Interviewer: A loop phenylalanine offers its ring at this site on a TlpA disulfide reductase family protein from Kineosporia, the target for an 88-residue minibinder.

The target is: MNDASARTLRLAPALSADRWFNTPRPLTAADLDGKVVLLYAFQMLCPLCVHEATPLVNRVHRLTRDRPGIEVVGLHTVFENHEAMGPQALAGYLGSAGVRFPVGVDRHEPGHDAPVTMRRLQLIGTPSFVPVDRQGVVRDRIFGVLSEQALISRLERMQAEAG

The starting binder is: MRSSSGYFLSVRMGPEGDRMKLEIRTSNPRVVRIIEALAREFEREKGARFTVERVNGKDVVKIVFRNRRDAKEFIRELAERLYAEAER

Folding the sequences together gives this model.
Amino acid sequence: MNDASARTLRLAPALSADRWFNTPRPLTAADLDGKVVLLYAFQMLCPLCVHEATPLVNRVHRLTRDRPGIEVVGLHTVFENHEAMGPQALAGYLGSAGVRFPVGVDRHEPGHDAPVTMRRLQLIGTPSFVPVDRQGVVRDRIFGVLSEQALISRLERMQAEAG
Amino acid sequence: MRSSSGYFLSVRMGPEGDRMKLEIRTSNPRVVRIIEALAREFEREKGARFTVERVNGKDVVKIVFRNRRDAKEFIRELAERLYAEAER
């Protein structure tokens, strides 16, 4: 994070999801309090998501899932091809892609192609990686490509921060 | 930026022979202009090539880079420019 001091984004007021997979109940901002969160915004039909980002996030999740202070959360931020990416299709994709981290469906509003969380966080597309610190502050919005080791190191550093 | 329709983009990356290709789809003309400006820089400095075509109501910018590292650098720099544009 190295930017506009007047533009601090926070996860809790931004997050709005309607349907959750891979979790016993819908996740809330309270469930994420005090944790480092990697929010992964994706679309099941986005080629870079399918071929590179989801496999990367699966690996990050496997490496971090036994750490109580780090949470990986996926968000299906559908901004195009809406009829092809409904919840039933998403369920099939998550199964075939081996996704085990919680995934929410970003909420849509009439008059907008892009869903609510995507708009509130000002994401520019998919895939996007959004590391969030233990105070709920969005530290970055990384579009497209990412080093797995760099991401893991960042999550670990944020977890270790005094706070 | 914005909640305006078409600001958002999707990306495909894959090999083309010995090189690396990006395909970037968007319906926002301002985003296309930013992509083109950056692509021209990569043409001059890194030997990239690009074309712009319209497919199914969206502009598709296809950029071919010498290697994967340049393609990744392009994506990173593009994101920086788009985020800067959104803050004006």
């Amino acid at each position: 994070m190295n930017d506009a001091s007047a533009r601090t984004l926070r996860l809790a007021p931004a997050l709005s999801a309607d349907r959750w997979f891979n979790t016993p109940r819908p996740l809330t901002a309270a469930d994420l309090d005090g944790k480092v969160v990697l929010l992964y915004a994706f679309q099941m039909l986005c080629p870079l998501c399918v071929h590179e980002a989801t496999p990367l996030v699966n690996r990050v999740h496997r490496l971090t899932r036994d750490r109580p202070g780090i949470e990986v959360v996926g968000l299906h931020t559908v901004f195009e091809n809406h009829e092809a990416m409904g919840p039933q299709a998403l369920a099939g994709y998550l199964g075939s892609a081996g996704v085990r981290f919680p995934v929410g469906v970003d909420r849509h509003e009439p008059g907008h192609d892009a869903p609510v969380t995507m708009r509130r966080l000002q994401l520019i597309g998919t895939p996007s990686f959004v590391p969030v610190d233990r105070q709920g502050v969005v530290r970055d919005r990384i579009f497209g490509v990412l080093s797995e080791q760099a991401l893991i190191s960042r999550l670990e550093r944020m977890q270790a921060e005094a706070g | 930026m914005r909640s305006s329709s078409g600001y958002f983009l999707s990306v495909r990356m894959g090999p083309e022979g010995d090189r690396m290709k990006l395909e970037i789809r968007t319906s926002n003309p301002r985003v296309v202009r930013i992509i083109e400006a950056l692509a021209r820089e990569f043409e001059r400095e890194k030997g990239a090539r690009f074309t712009v075509e319209r497919v199914n109501g969206k502009d598709v910018v296809k950029i071919v880079f010498r290697n994967r590292r340049d393609a990744k650098e392009f994506i990173r720099e593009l994101a920086e420019r788009l985020y800067a544009e959104a803050e004006r």

How do they meet?

Designer: Every structure and binding effect here is computed, not measured. A binder loop, strand and helix gather around that phenylalanine, target F143, and target I124, with charged contacts nearby. Each candidate is compared with the template, the best design so far.

Interviewer: Does S10H+Y83D improve the binder's affinity?

Designer: No, predicted affinity drops sharply. Binder S10 hydrogen-bonds to target E80, and binder Y83, on the second helix, rests against target I124 and R141. With both swapped, no reliable placement emerges, and neither swap can be blamed alone.

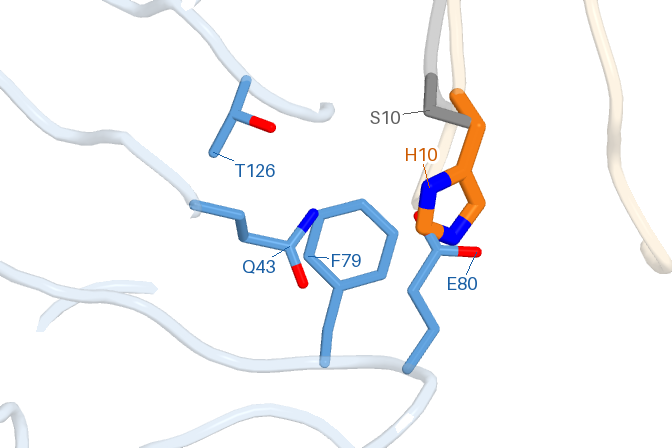
S10H is overlaid on the template's pose, with the old side chain gray, the new one orange, and target Q43, F79, E80 and T126 blue. Each close-up shows one of several predicted models, with close polar atoms joined by dashes; some don't hold up in repeat predictions, and the text doesn't count them.

Interviewer: What does Y83R do to the interaction?

Designer: It loosens the modelled interaction. Arginine hydrogen-bonds to the backbone of target R141 but brings two positive charges together, and both it and binder F8 lose touch with target I124. Repulsion and lost packing probably outweigh the new bond.

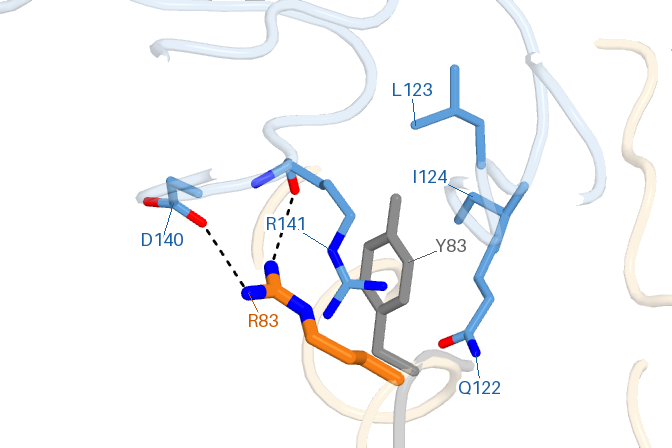
Y83R is shown with target I124, D140 and R141.

Interviewer: Would I75V+A79D tighten or loosen the grip?

Designer: Loosen it greatly, by prediction. Both helix positions lie against target F143 in the template, and the candidate has no dependable pose. A carboxylate beside that ring is plausibly costly, though the shorter valine may contribute.

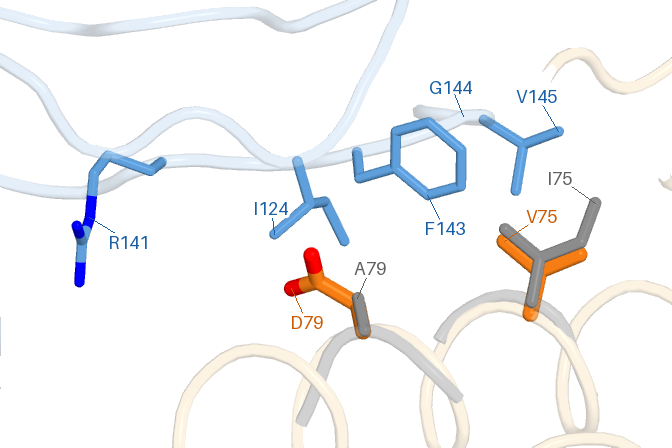
I75V+A79D is overlaid on the template's pose near target I124, F143 and V145.

Interviewer: Is the L9I candidate stronger or weaker than the template?

Designer: Stronger in the predictions, so it becomes the template. Either residue in this binder loop makes a backbone hydrogen bond with target I124 and touches target F143. The contacts don't explain the gain, though isoleucine's branching near the backbone may steady the loop.

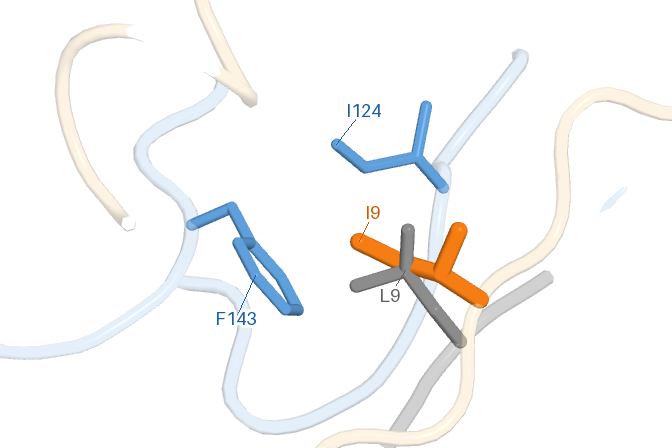
L9I appears beside target I124 and F143.

Interviewer: Is Y7W+S10H favourable or unfavourable for binding?

Designer: Neither; it is computed as neutral, and the template stays. Binder loop position 7 only grazes target I124 with either ring. On the first strand, histidine trades serine's hydrogen bond for packing against target F79 and E80, perhaps an even exchange.

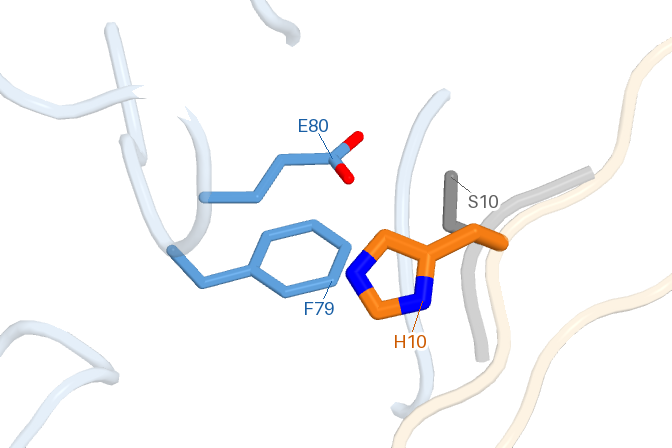
S10H is shown with target F79 and E80.

Interviewer: Does L82V make this a weaker binder?

Designer: It is predicted to be stronger, in fact, and is carried forward with L9I. This helix position still meets target I124, while binder I75 gains contact with target V145 and binder F8 loses target L123. The smaller side chain may let the helix settle better.

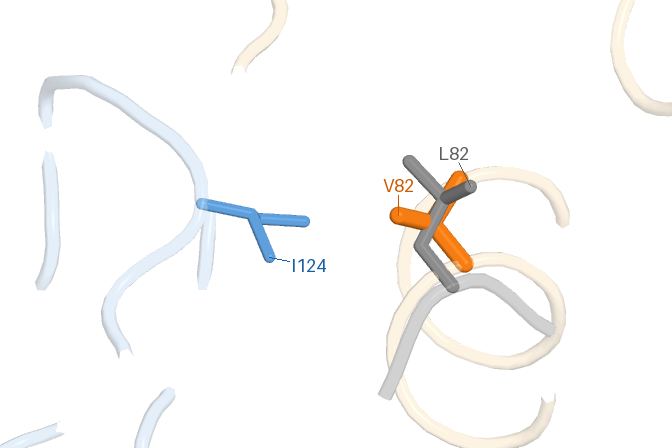
L82V appears beside target I124.

Interviewer: Does I9T improve affinity?

Designer: No, expected affinity falls steeply, and no trustworthy pose remains. Binder I9 nestles against target I124 and F143. Threonine keeps the branching but is smaller and polar, which probably suits that greasy patch poorly.

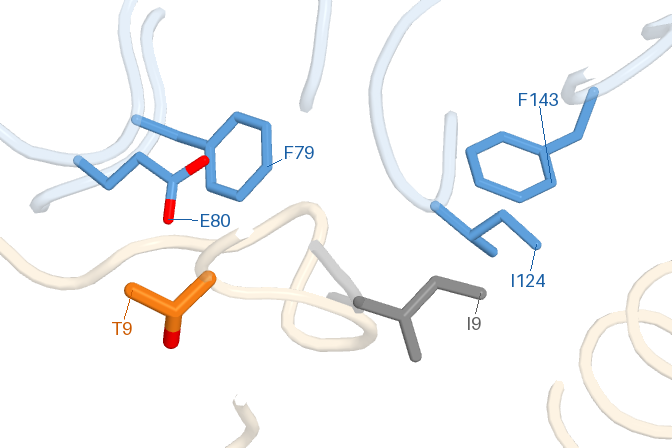
I9T is overlaid on the template's pose among target F79, E80, I124 and F143.

Interviewer: What does K72D do to the interaction?

Designer: Nothing notable; the modelled interaction holds, and the template keeps lysine. Aspartate gives up this helix position's salt bridge to target E52, and neither it nor binder I75 holds on to target V145. Those contacts seem dispensable.

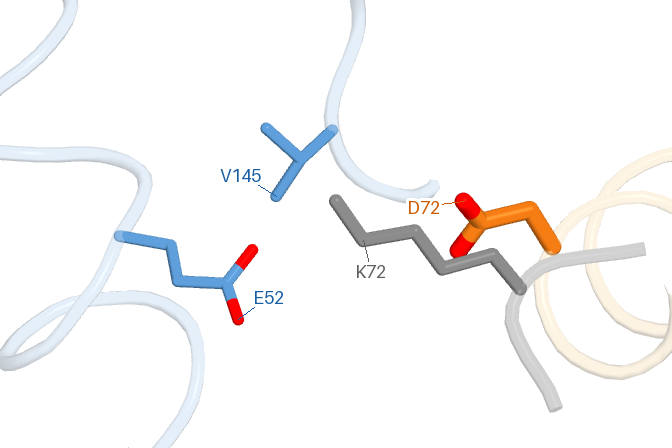
K72D is shown with target E52 and V145.

Interviewer: Would V82A tighten or loosen the grip?

Designer: Loosen it, as computed. Valine sits against target I124, whereas alanine scarcely reaches it. Since leucine also trails valine, an intermediate size appears to fit best.

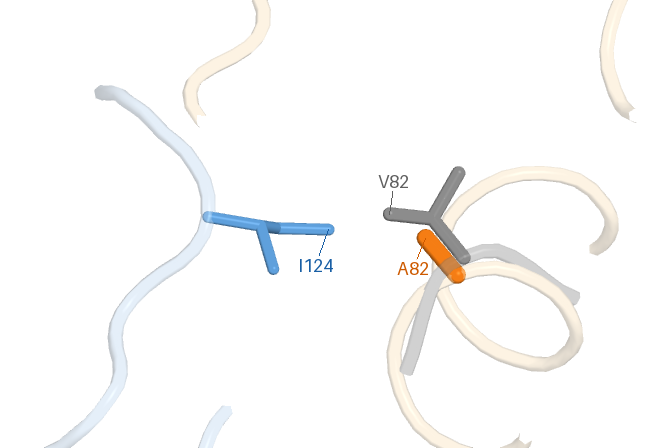
V82A appears with target I124.

Interviewer: Is the M13P candidate a stronger or weaker binder?

Designer: Weaker, by prediction. This strand residue's contact shifts from target L48 to P47. Binder K72 also loses its bridge to target E52, and binder K72 and I75 both leave target V145. Proline restricts the backbone and lacks an amide hydrogen, so it may distort the strand and disturb the helix.

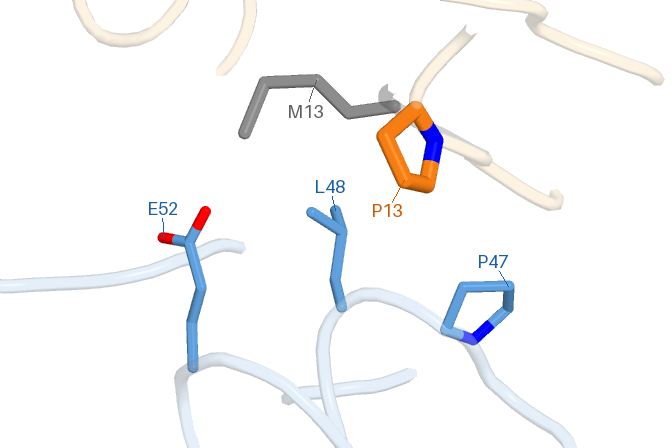
M13P is shown with target P47, L48 and E52.

Interviewer: Is Y7W alone favourable or unfavourable?

Designer: Neither; it looks neutral in the predictions and isn't kept. Tryptophan, like tyrosine, merely brushes target I124, so the larger ring seems to add nothing.

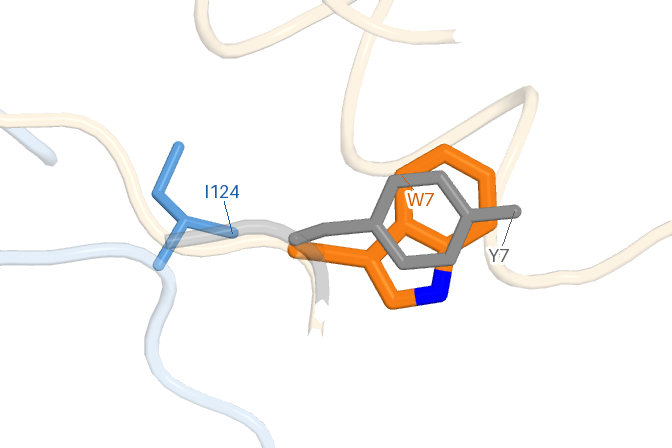
Y7W appears near target I124.

Interviewer: Does F8L+I9A weaken the binder?

Designer: Yes, it is expected to be far weaker. Alanine keeps the loop's backbone bond to target I124 but loses the packing against target I124 and F143, while leucine gives up target A114. Elsewhere, binder K58 gains a salt bridge to target E80, and contacts with target E52 and V145 thin out. Lost bulk at position 9 is a plausible cause, but the swaps aren't separated.

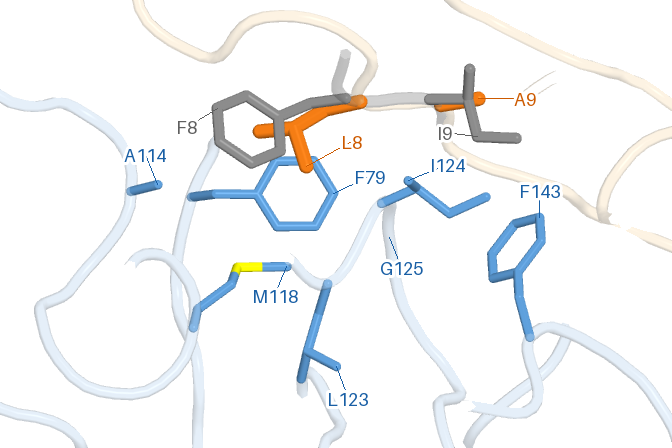
F8L+I9A is shown with target F79, A114, M118, I124 and F143.

Interviewer: Does Y7L improve affinity?

Designer: No, computed affinity drops. Leucine skims target I124 just as tyrosine does, but the template's salt bridge from binder E87 to target R141 disappears. An aromatic ring may support the loop indirectly; the local contacts don't settle it.

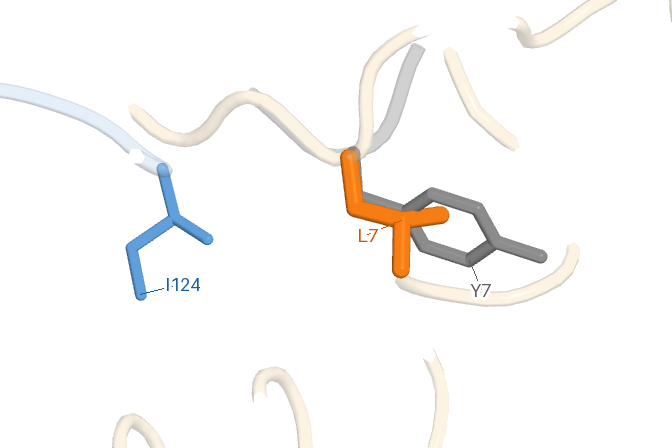
Y7L appears near target I124.

Interviewer: What does S5W+F8L do to the interaction?

Designer: It tightens the predicted interaction, and both swaps join the template. Binder S5 has no lasting contact, whereas tryptophan reaches from the loop across target R119, Q122, L123 and I124 and hydrogen-bonds to the L123 backbone. Leucine keeps target M118 and I124 but leaves F79 and A114, and binder Y83 gains a hydrogen bond to the target I124 backbone. The broad ring may bury more surface, but the credit belongs to the pair.

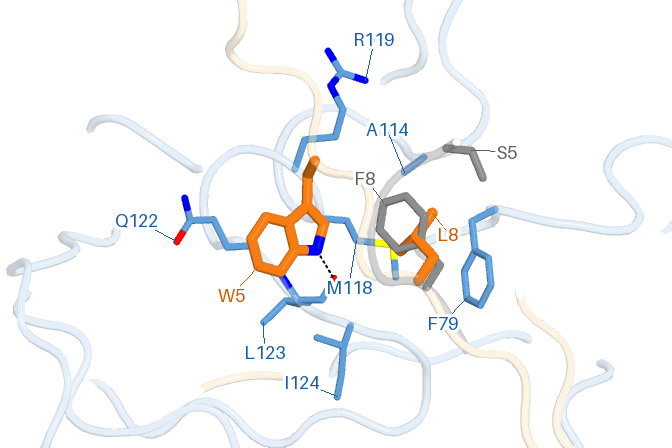
S5W+F8L is shown with target M118, R119, Q122, L123 and I124.

Interviewer: Would E87D tighten or loosen the grip?

Designer: Neither, likely, as modelled, so glutamate stays. Near the helix end, the shorter aspartate loses the salt bridge and only grazes target A4, Q122 and R141, while binder W5 slips off target R119. That bridge seems to contribute little.

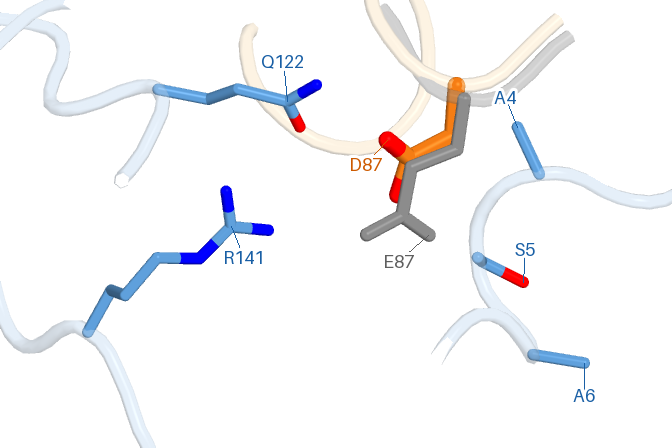
E87D appears with target A4, Q122 and R141.

Interviewer: Is the W5Y candidate stronger or weaker than the template?

Designer: Neither; it is predicted to be about on par, and tryptophan stays. Yet tyrosine makes no consistent contact with the target. The contacts don't explain this tie, which cautions against crediting tryptophan's packing for the earlier gain.

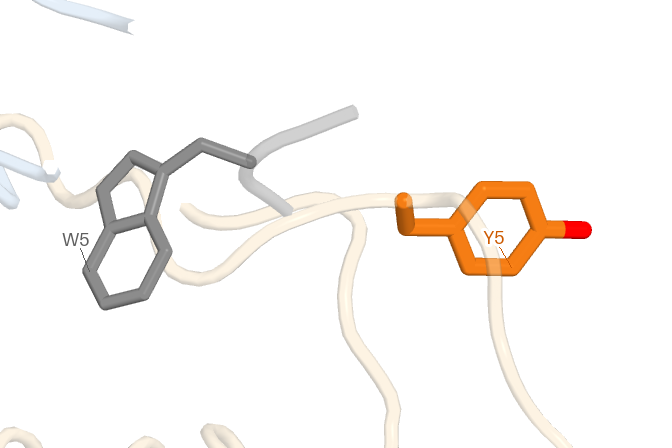
W5Y is shown with the template overlaid on the candidate's pose, and no target residue near enough to draw.

Interviewer: Is M13W favourable or unfavourable?

Designer: Neither; it is computed as neutral and isn't adopted. Tryptophan retains target L48 and adds contact with E52. This strand position apparently has room for bulk without rewarding it.

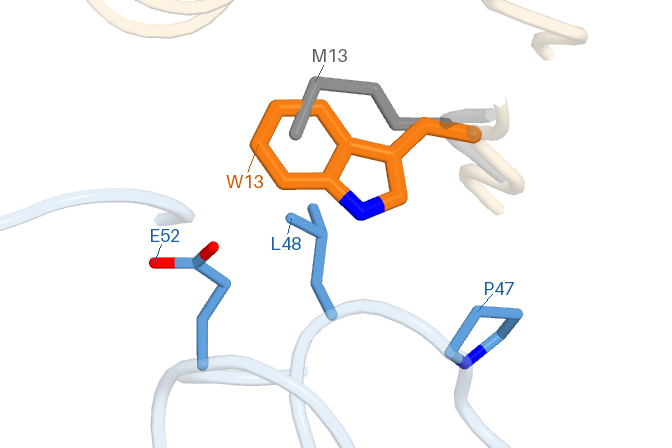
M13W appears with target P47, L48 and E52.

Interviewer: Does Y83D alone make this a weaker binder?

Designer: Yes, a much weaker one in the predictions. Tyrosine leans on target I124 and R141 and hydrogen-bonds to the I124 backbone. Aspartate hardly reaches target R141, despite their opposite charges. Binder W5 also loses target Q122 and L123, though binder L8 picks up target F79. As arginine also fares poorly here, the ring's reach to target I124 probably matters more than charge.

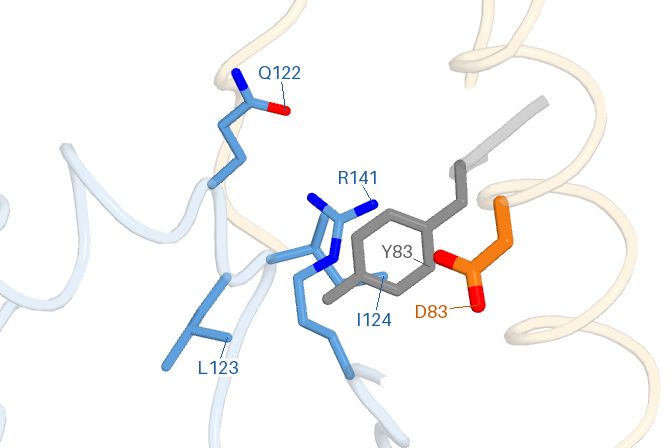
Y83D is shown with target Q122, L123, I124 and R141.

Interviewer: Which design comes out best overall?

Designer: The one carrying S5W+F8L+L9I+L82V. It is predicted to bind far better than the start, with a confidently modelled interface.

Its sequence is: MRSSWGYLISVRMGPEGDRMKLEIRTSNPRVVRIIEALAREFEREKGARFTVERVNGKDVVKIVFRNRRDAKEFIRELAERVYAEAER

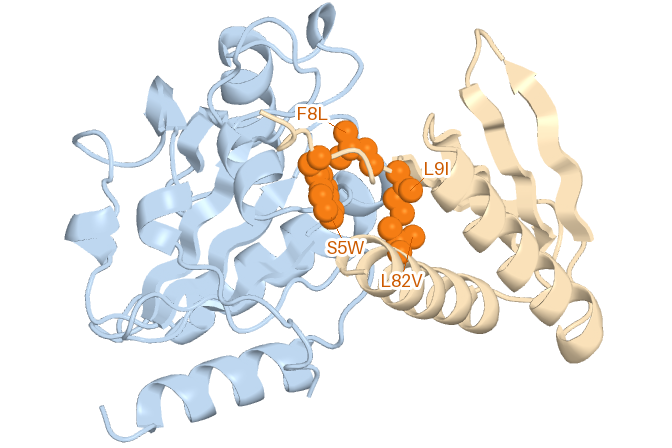
The final complex shows the target in pale blue and the binder in pale orange, with the S5W+F8L+L9I+L82V side chains as orange spheres.

Interviewer: So what does this target want from a binder?

Designer: The predictions favour well-fitted nonpolar cover over target I124 and F143. On the binder, that means isoleucine at 9, valine at 82 and tyrosine at 83, with I75 and A79 against the target's ring. They also favour binder W5 and L8 together, though tyrosine serves about as well at 5, and an aromatic residue at 7. The salt bridges from binder positions 72 and 87 look optional. They disfavour a small polar residue at 9, alanine at 82, either charge at 83, proline at 13, and the pairs I75V+A79D and F8L+I9A.